Mutations in a minibinder against a teleost S100 protein

The target was the S100/CaBP-9k-type calcium binding subdomain domain-containing protein from Teleostei.

Target sequence: MAEQCSDLEKAIQSLVTNFHSAAGNNSPTLKRDEFKGLLSSQLPNLTKTSASEAGMGEILQQMGVKDGEDISFQHFWNLIQSLATNQHGLLSHEKVSKCAKCVLL

Starting binder sequence: SKSLAAFLAANGGAMSLEDALDVFFDAIFERMEDQLEDLKKKLKKDGGSDDDIKEKLRKAYLEMLREYFDEYEEIFEEVAEEF

Folding the sequences together gives this model.
């Protein structure tokens, strides 16, 4: 119990700090170019499936990012959750492990 | 592992985004796999068909995933407020 919470909390903290480190001027949000750079440099497998401008737009729409809106950590969290949730079809005959990680990592 | 956690604590959470996601998903899915395997054994013991068991496992997966993401959203909101 305590071991899982400690490791998981540190992982969440690292997700937050890595996200915010991509921001210029210590902004709490990312410009679209900054977010694209974060994904390209640190989550290259995700960008292989959405490398085009149209693909980035689809990712942003899936995250709930509106026109002209900068990207918050909540938007990024929504993307992670959506990817994990949309993998349910793969669970019919396989273990649950690694499905979301295959898309993100 | 406990040694990795100690290293990260000493280094102020210096994990890459990829490593942080790997740790995050490993922790969640390992726990979910254990819970789903226990549920699967119970459902087989109760005599459920393979198709019934598969559908119940799928629904349990989605419910557990939603609950985990809701719980952990509270954690990152607290962390974000300190930035």
């Amino acid at each position: 119990m305590a071991e899982q919470c400690s490791d998981l909390e540190k992982a969440i903290q690292s997700l937050v700090t890595n996200f915010h480190s991509a921001a210029g001027n210590n902004s709490p949000t990312l410009k679209r170019d900054e977010f694209k750079g974060l994904l390209s440099s640190q989550l290259p497998n995700l960008t292989k499936t959405s490398a085009s401008e149209a693909g980035m737009g689809e990712i942003l729409q899936q995250m709930g990012v509106k026109d002209g809106e900068d990207i918050s950590f909540q938007h990024f969290w929504n993307l992670i959750q959506s990817l994990a949730t949309n993998q349910h079809g793969l669970l019919s005959h396989e273990k649950v492990s690694k499905c979301a990680k295959c898309v993100l990592l | 592992s406990k040694s990795l956690a100690a290293f990260l604590a000493a280094n102020g959470g210096a994990m890459s985004l990829e490593d942080a996601l790997d740790v995050f998903f490993d922790a969640i899915f390992e726990r979910m796999e254990d819970q789903l395997e226990d549920l699967k054994k119970k459902l087989k013991k109760d005599g459920g068909s393979d198709d019934d068991i598969k559908e119940k496992l799928r629904k349990a997966y989605l419910e557990m995933l939603r609950e985990y993401f809701d719980e952990y959203e509270e954690i990152f909101e607290e962390v974000a407020e300190e930035f």

All structures and changes in binding described here came from computation, not experiment.

1. The first design combined F29N and Y61F. Binder F29 had rested against target S97 and A100, while Y61 had hydrogen-bonded to the backbone of target A84 and touched L91 and V96. The pair was predicted to be neutral, and the starting binder remained the incumbent. N29 only grazed target Q87, and F61 lay against Q87, H88 and L91, suggesting that the tyrosine's hydrogen bond was dispensable.

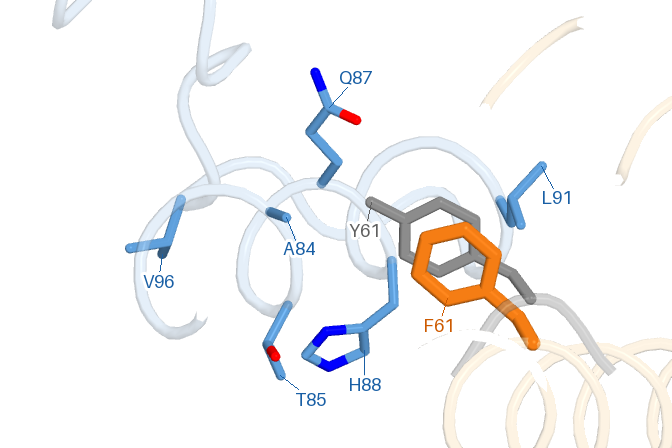
Y61F near target A84, Q87, H88, L91 and V96, with the old side chain gray, the new one orange and target residues blue. In every panel, a dashed line is a polar contact in that particular model; the text follows the consensus of the predictions, so the two can differ.

2. F69M replaced a ring lying against target W77, I80, Q81 and A84, and E77D shortened a side chain that brushed target Q74. Predicted affinity was essentially unchanged, so neither was kept. D77 had no stable contact, but M69 retained all of the ring's partners except A84. A flexible hydrophobic chain apparently could stand in for the ring.

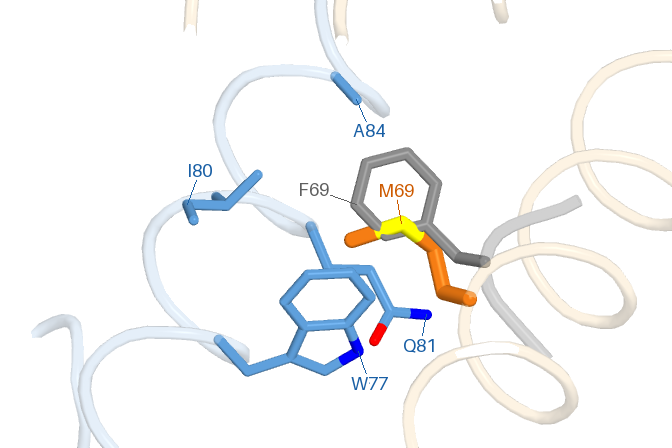
F69M with target W77, I80, Q81 and A84.

3. F69Y added a hydroxyl to the same ring, and E73P replaced a binder glutamate at the fringe of target Q74 and W77. Predicted affinity decreased sharply, and the incumbent stood. No reliable binding arrangement emerged. Proline lacks the amide hydrogen needed within a helix and may have distorted the binder's third helix, although a poorly accommodated hydroxyl could also have contributed.

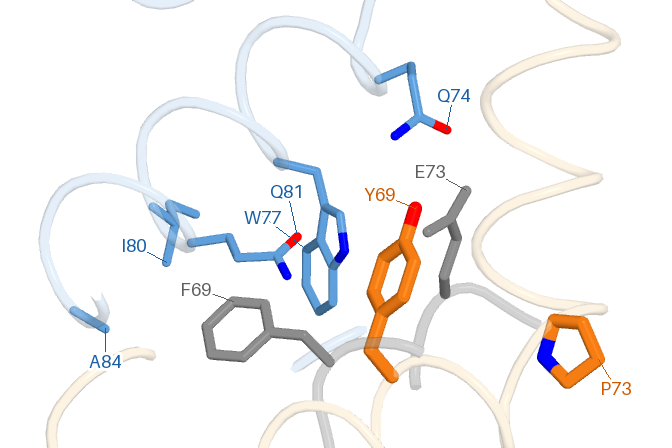
F69Y and E73P, superimposed on the earlier design's pose, with target Q74, W77, I80, Q81 and A84.

4. D22E lengthened an aspartate that formed a salt bridge with target K101 and touched L105. F76M replaced a ring against target F73, Q74 and W77. The mutations were predicted to be tolerated but were not adopted. M76 met target I12, F73 and W77, while both binder E22 and D26 lacked the former salt bridges to K101. New contacts elsewhere may have compensated.

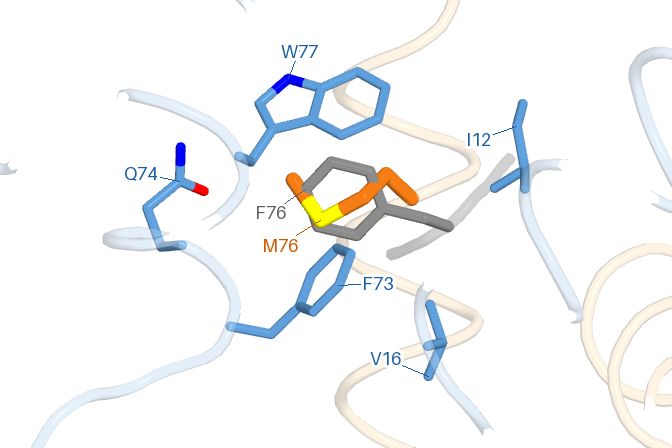
F76M with target I12, V16, F73, Q74 and W77.

5. G13Q altered a binder loop glycine just within reach of target T17, and Y61W enlarged the residue that met target A84, L91 and V96. Predicted affinity held level, leaving the incumbent in place. Q13 found no lasting partner, and W61 settled against target T85 and Q87. Position 61 seemed not to occupy a closely fitted pocket.

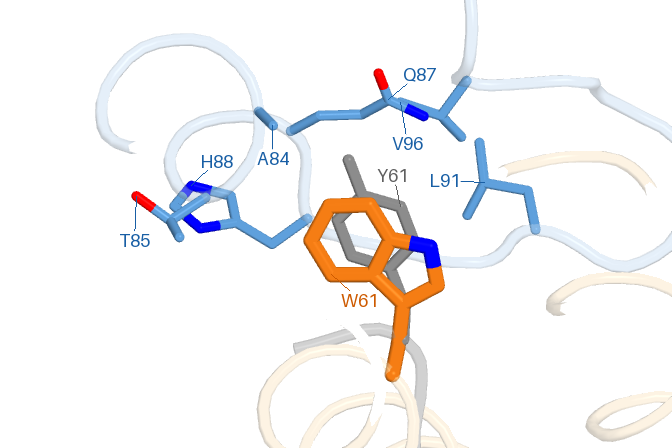
Y61W with target A84, T85, Q87, L91 and V96.

6. Y61K and F69N exchanged both aromatic residues flanking target A84 for polar ones. The combination was predicted to be deleterious and was discarded. K61 scarcely reached target K95, a residue of like charge. N69 hydrogen-bonded to target Q81 but left W77, I80 and A84. One polar bond probably could not repay the hydrophobic contact lost across the two sites.

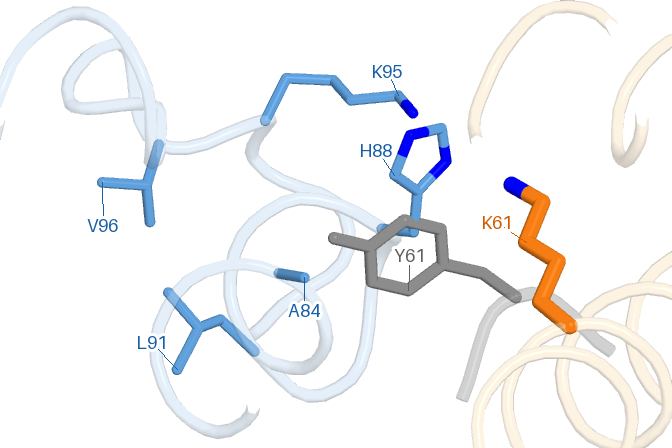
Y61K with target A84, L91, K95 and V96.

7. L17N replaced a leucine nestled among target L15, N18, L38, Q42, L43 and F76, and F24W enlarged a ring against target L8, I12 and W77. Predicted affinity was far lower, and the design was dropped. The complex could not be modelled with confidence. Burying an amide in a largely hydrophobic pocket, crowding position 24, or both could have been responsible.

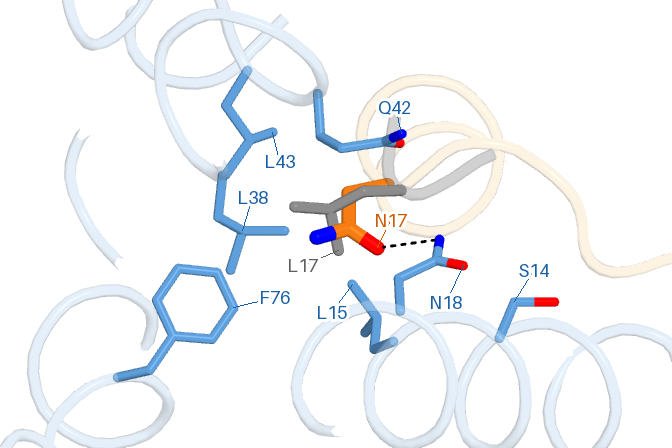
L17N with target L15, N18, L38, Q42, L43 and F76.

8. F24I reduced the side chain facing target L8, I12 and W77, and R31A truncated a binder arginine with no persistent target contact. Predicted affinity increased, and this design became the incumbent. I24 fitted against target A11, I12 and L15, and binder M15 gained a backbone hydrogen bond to target S14. The smaller residue may have let the helices seat better. A31 made no contact, but alanine favors helices, and its contribution could not be separated.

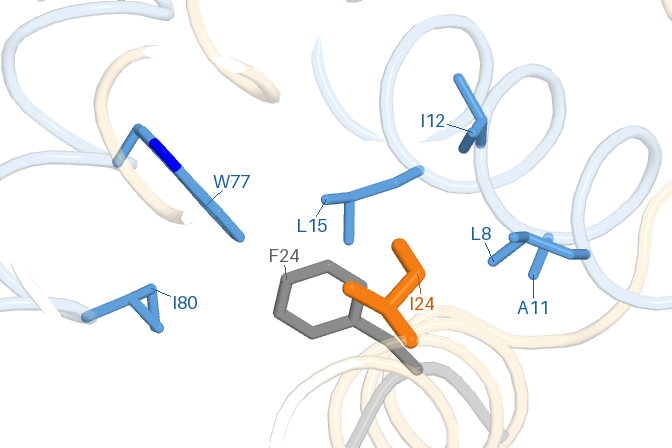
F24I with target L8, A11, I12, L15 and W77.

9. A9L and K40R changed two binder residues that did not consistently touch the target. Both together were predicted to be neutral, and neither was retained. L9 only skimmed target T17 and R40 stayed out of contact, which probably explained the lack of effect.

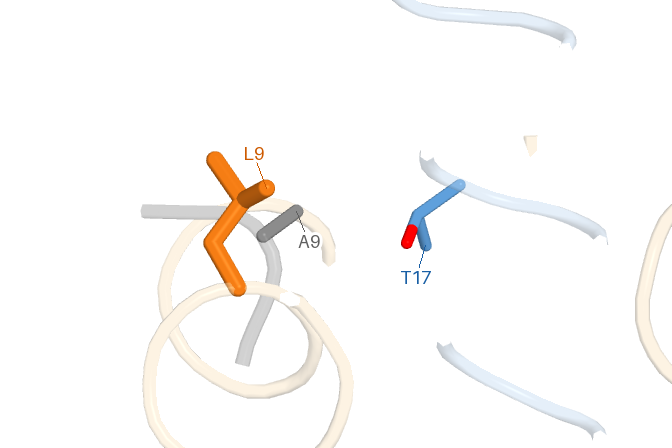
A9L with target T17.

10. D22E and Y61F were next paired. In the incumbent, D22 engaged target K101 and L105, while Y61 bonded to the backbone of target A84 and touched V96. Predicted affinity stayed about the same, and the incumbent was kept. E22 lost stable contact and F61 hardly met V96, so neither original polar interaction appeared essential.

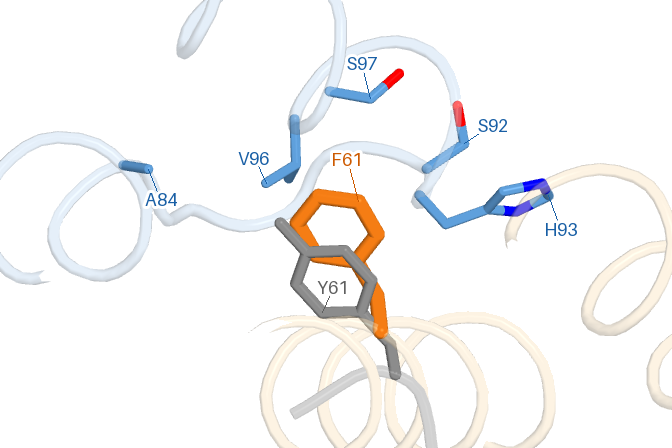
Y61F with target A84, H93, V96 and S97.

11. S16N changed a loop serine bordering target N18 and Q42, and A20M enlarged an alanine set against target A11 and L15. The pair was predicted to be severely damaging and was rejected. N16 touched target Q42 and M20 reached S14, L15 and N18, but the binder shifted and its M15 lost the backbone bond to S14. Methionine probably needed more room than the site offered, though S16N was not tested alone.

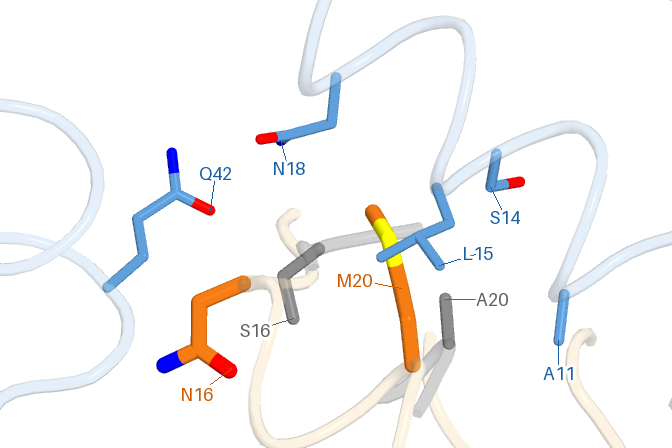
A20M and S16N with target A11, S14, L15, N18 and Q42.

12. E73I replaced a glutamate against target Q74, and A80P an alanine at the edge of target V16. Predicted affinity was lower, so the incumbent remained. I73 reached target F73 and W77, but P80 had no steady partner, and binder I24 and F76 both lost target L15. As in design 3, a proline in the third helix may have disturbed its shape.

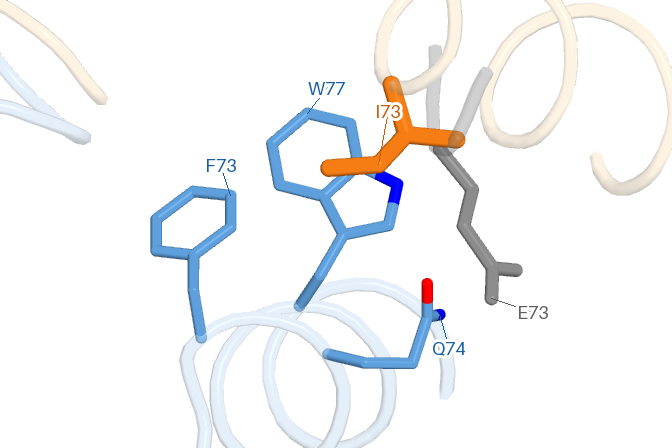
E73I with target F73, Q74 and W77.

13. L8K changed a binder leucine with no regular contact, and L17I altered the branching of the residue among target L15, L38, Q42, L43 and F76. These mutations were predicted to be tolerated, without displacing the incumbent. K8 hydrogen-bonded to target S21. I17 no longer reached target F76 but retained the other partners and the backbone bond to Q42, suggesting that this pocket accepted either aliphatic shape.

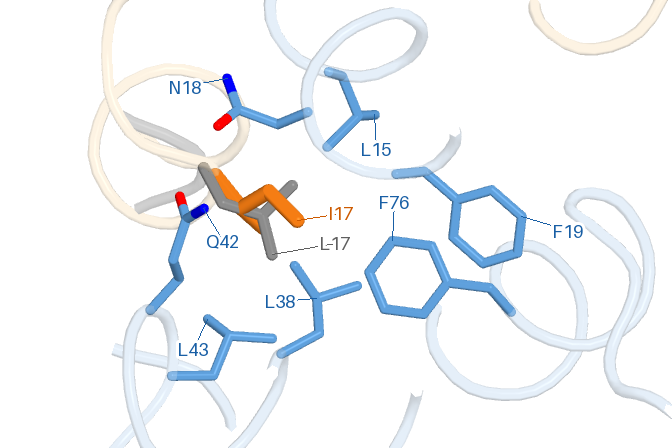
L17I with target L15, L38, Q42, L43 and F76.

14. F69M returned, again replacing the ring against target W77, I80, Q81 and A84, now with A80E at the alanine near target V16. The combination was predicted to be advantageous and became the incumbent. M69 retained W77, I80 and Q81, while E80 hydrogen-bonded to target H20 and lay against F73. Binder F7 also gained target Q13 and T17. F69M had been part of a neutral pair in design 2, making E80 a plausible source of the gain, but the different background left this unproven.

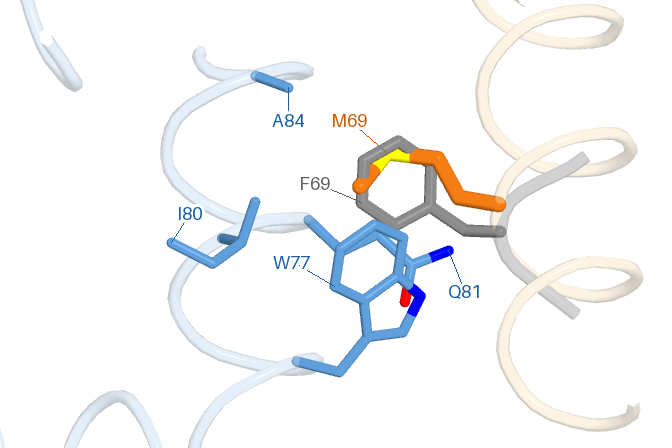
F69M with target W77, I80, Q81 and A84.

15. D22E and F76M were repeated on this incumbent, where D22 met target K101 and L105, and binder F76 lay among target I12, L15, V16, F73 and W77. Predicted affinity decreased, unlike in design 4, and the pair was set aside. M76 kept the same neighbors, but E22 lost the salt bridge, and binder F7 and L8 left target T17. Since D22E had been tolerated in design 10, methionine may have filled the site less well in this background, although the contacts did not settle the cause.

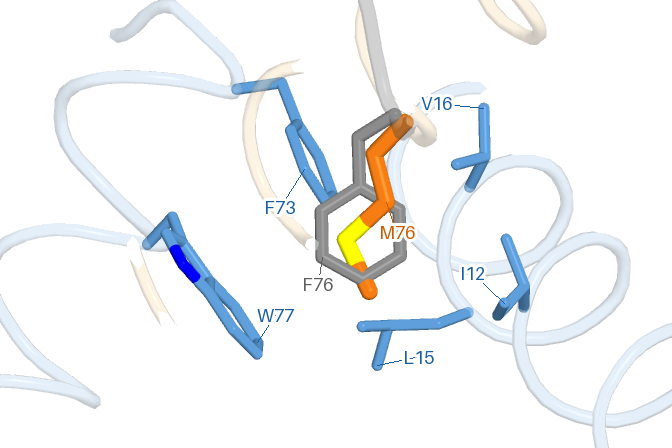
F76M with target I12, L15, V16, F73 and W77.

16. A14T changed a loop alanine that grazed target S14, and Y61F removed the hydroxyl from a residue now touching only target V96. The result was predicted to be neutral, and the incumbent was unchanged. T14 remained peripheral, near target S14 and N18, while F61 met V96 and S97. Once more the hydroxyl seemed to matter little.

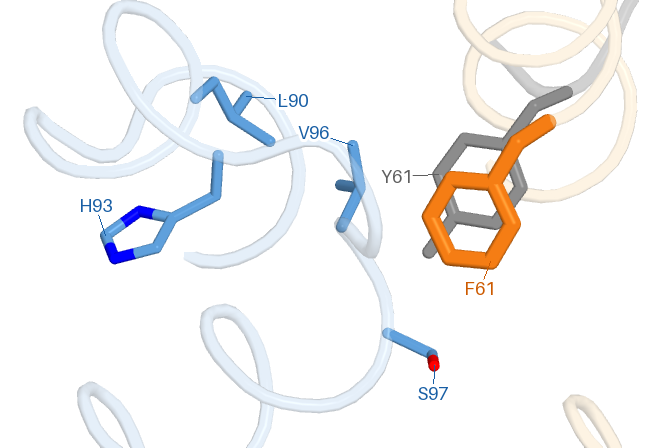
Y61F with target L90, H93, V96 and S97.

17. L21Q replaced a leucine among target L15, L43 and I80, and L62F enlarged one against target T85. Predicted affinity fell steeply, and the design was not kept. Q21 made only glancing contact with target L43, I80 and H93, and F62 met L90. The binder moved, losing the salt bridge from its D22 to target K101. A polar residue in this hydrophobic patch was a likely cause, though the added bulk at 62 may have shared the blame.

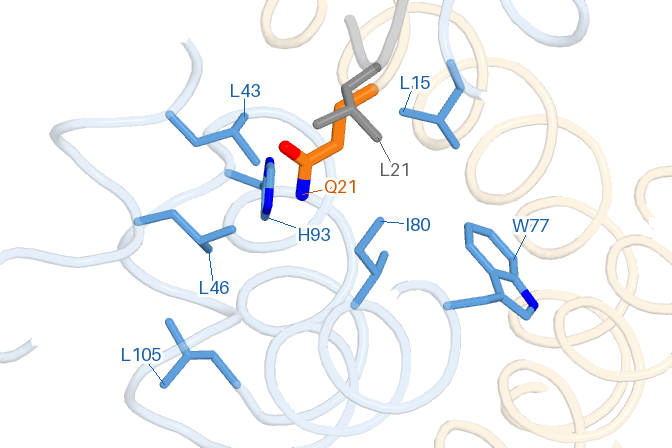
L21Q with target L15, L43, I80 and H93.

Design 14 was the best overall. It carried F24I, R31A, F69M and A80E, and its predicted affinity was far higher than that of the starting binder.

Final binder sequence: SKSLAAFLAANGGAMSLEDALDVIFDAIFEAMEDQLEDLKKKLKKDGGSDDDIKEKLRKAYLEMLREYMDEYEEIFEEVEEEF

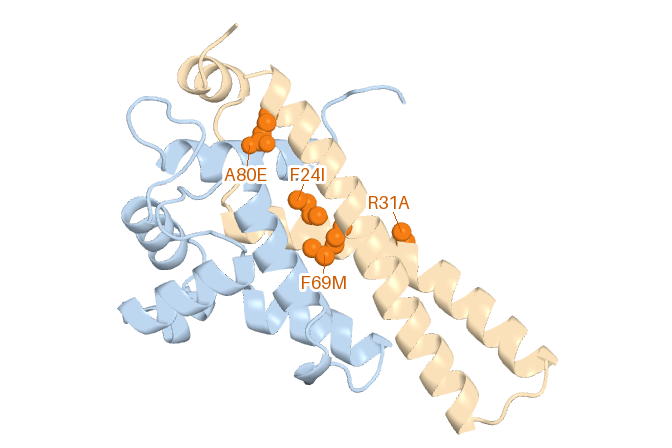
The final complex, with the target pale blue, the binder pale orange and side chains that differ from the start as orange spheres.

The predictions favored a hydrophobic interface carried by the binder's second and third helices, although paired mutations made each assignment an inference. On the second helix, they favored leucine or isoleucine at 17 for the pocket around target L38 and L43, a small residue at 20, leucine at 21, and isoleucine at 24 against target A11, I12 and L15. On the third, they favored methionine or phenylalanine at 69 against target W77 and I80, phenylalanine at 76, and glutamate at 80 within reach of target H20.

Position 61 accepted any of the aromatic residues tried, and the salt bridge from binder D22 to target K101 appeared secondary. The changes to avoid, on these predictions, were polar residues at 17 or 21, polar residues at 61 and 69 together, added bulk at 20 or 24, and proline in the third helix.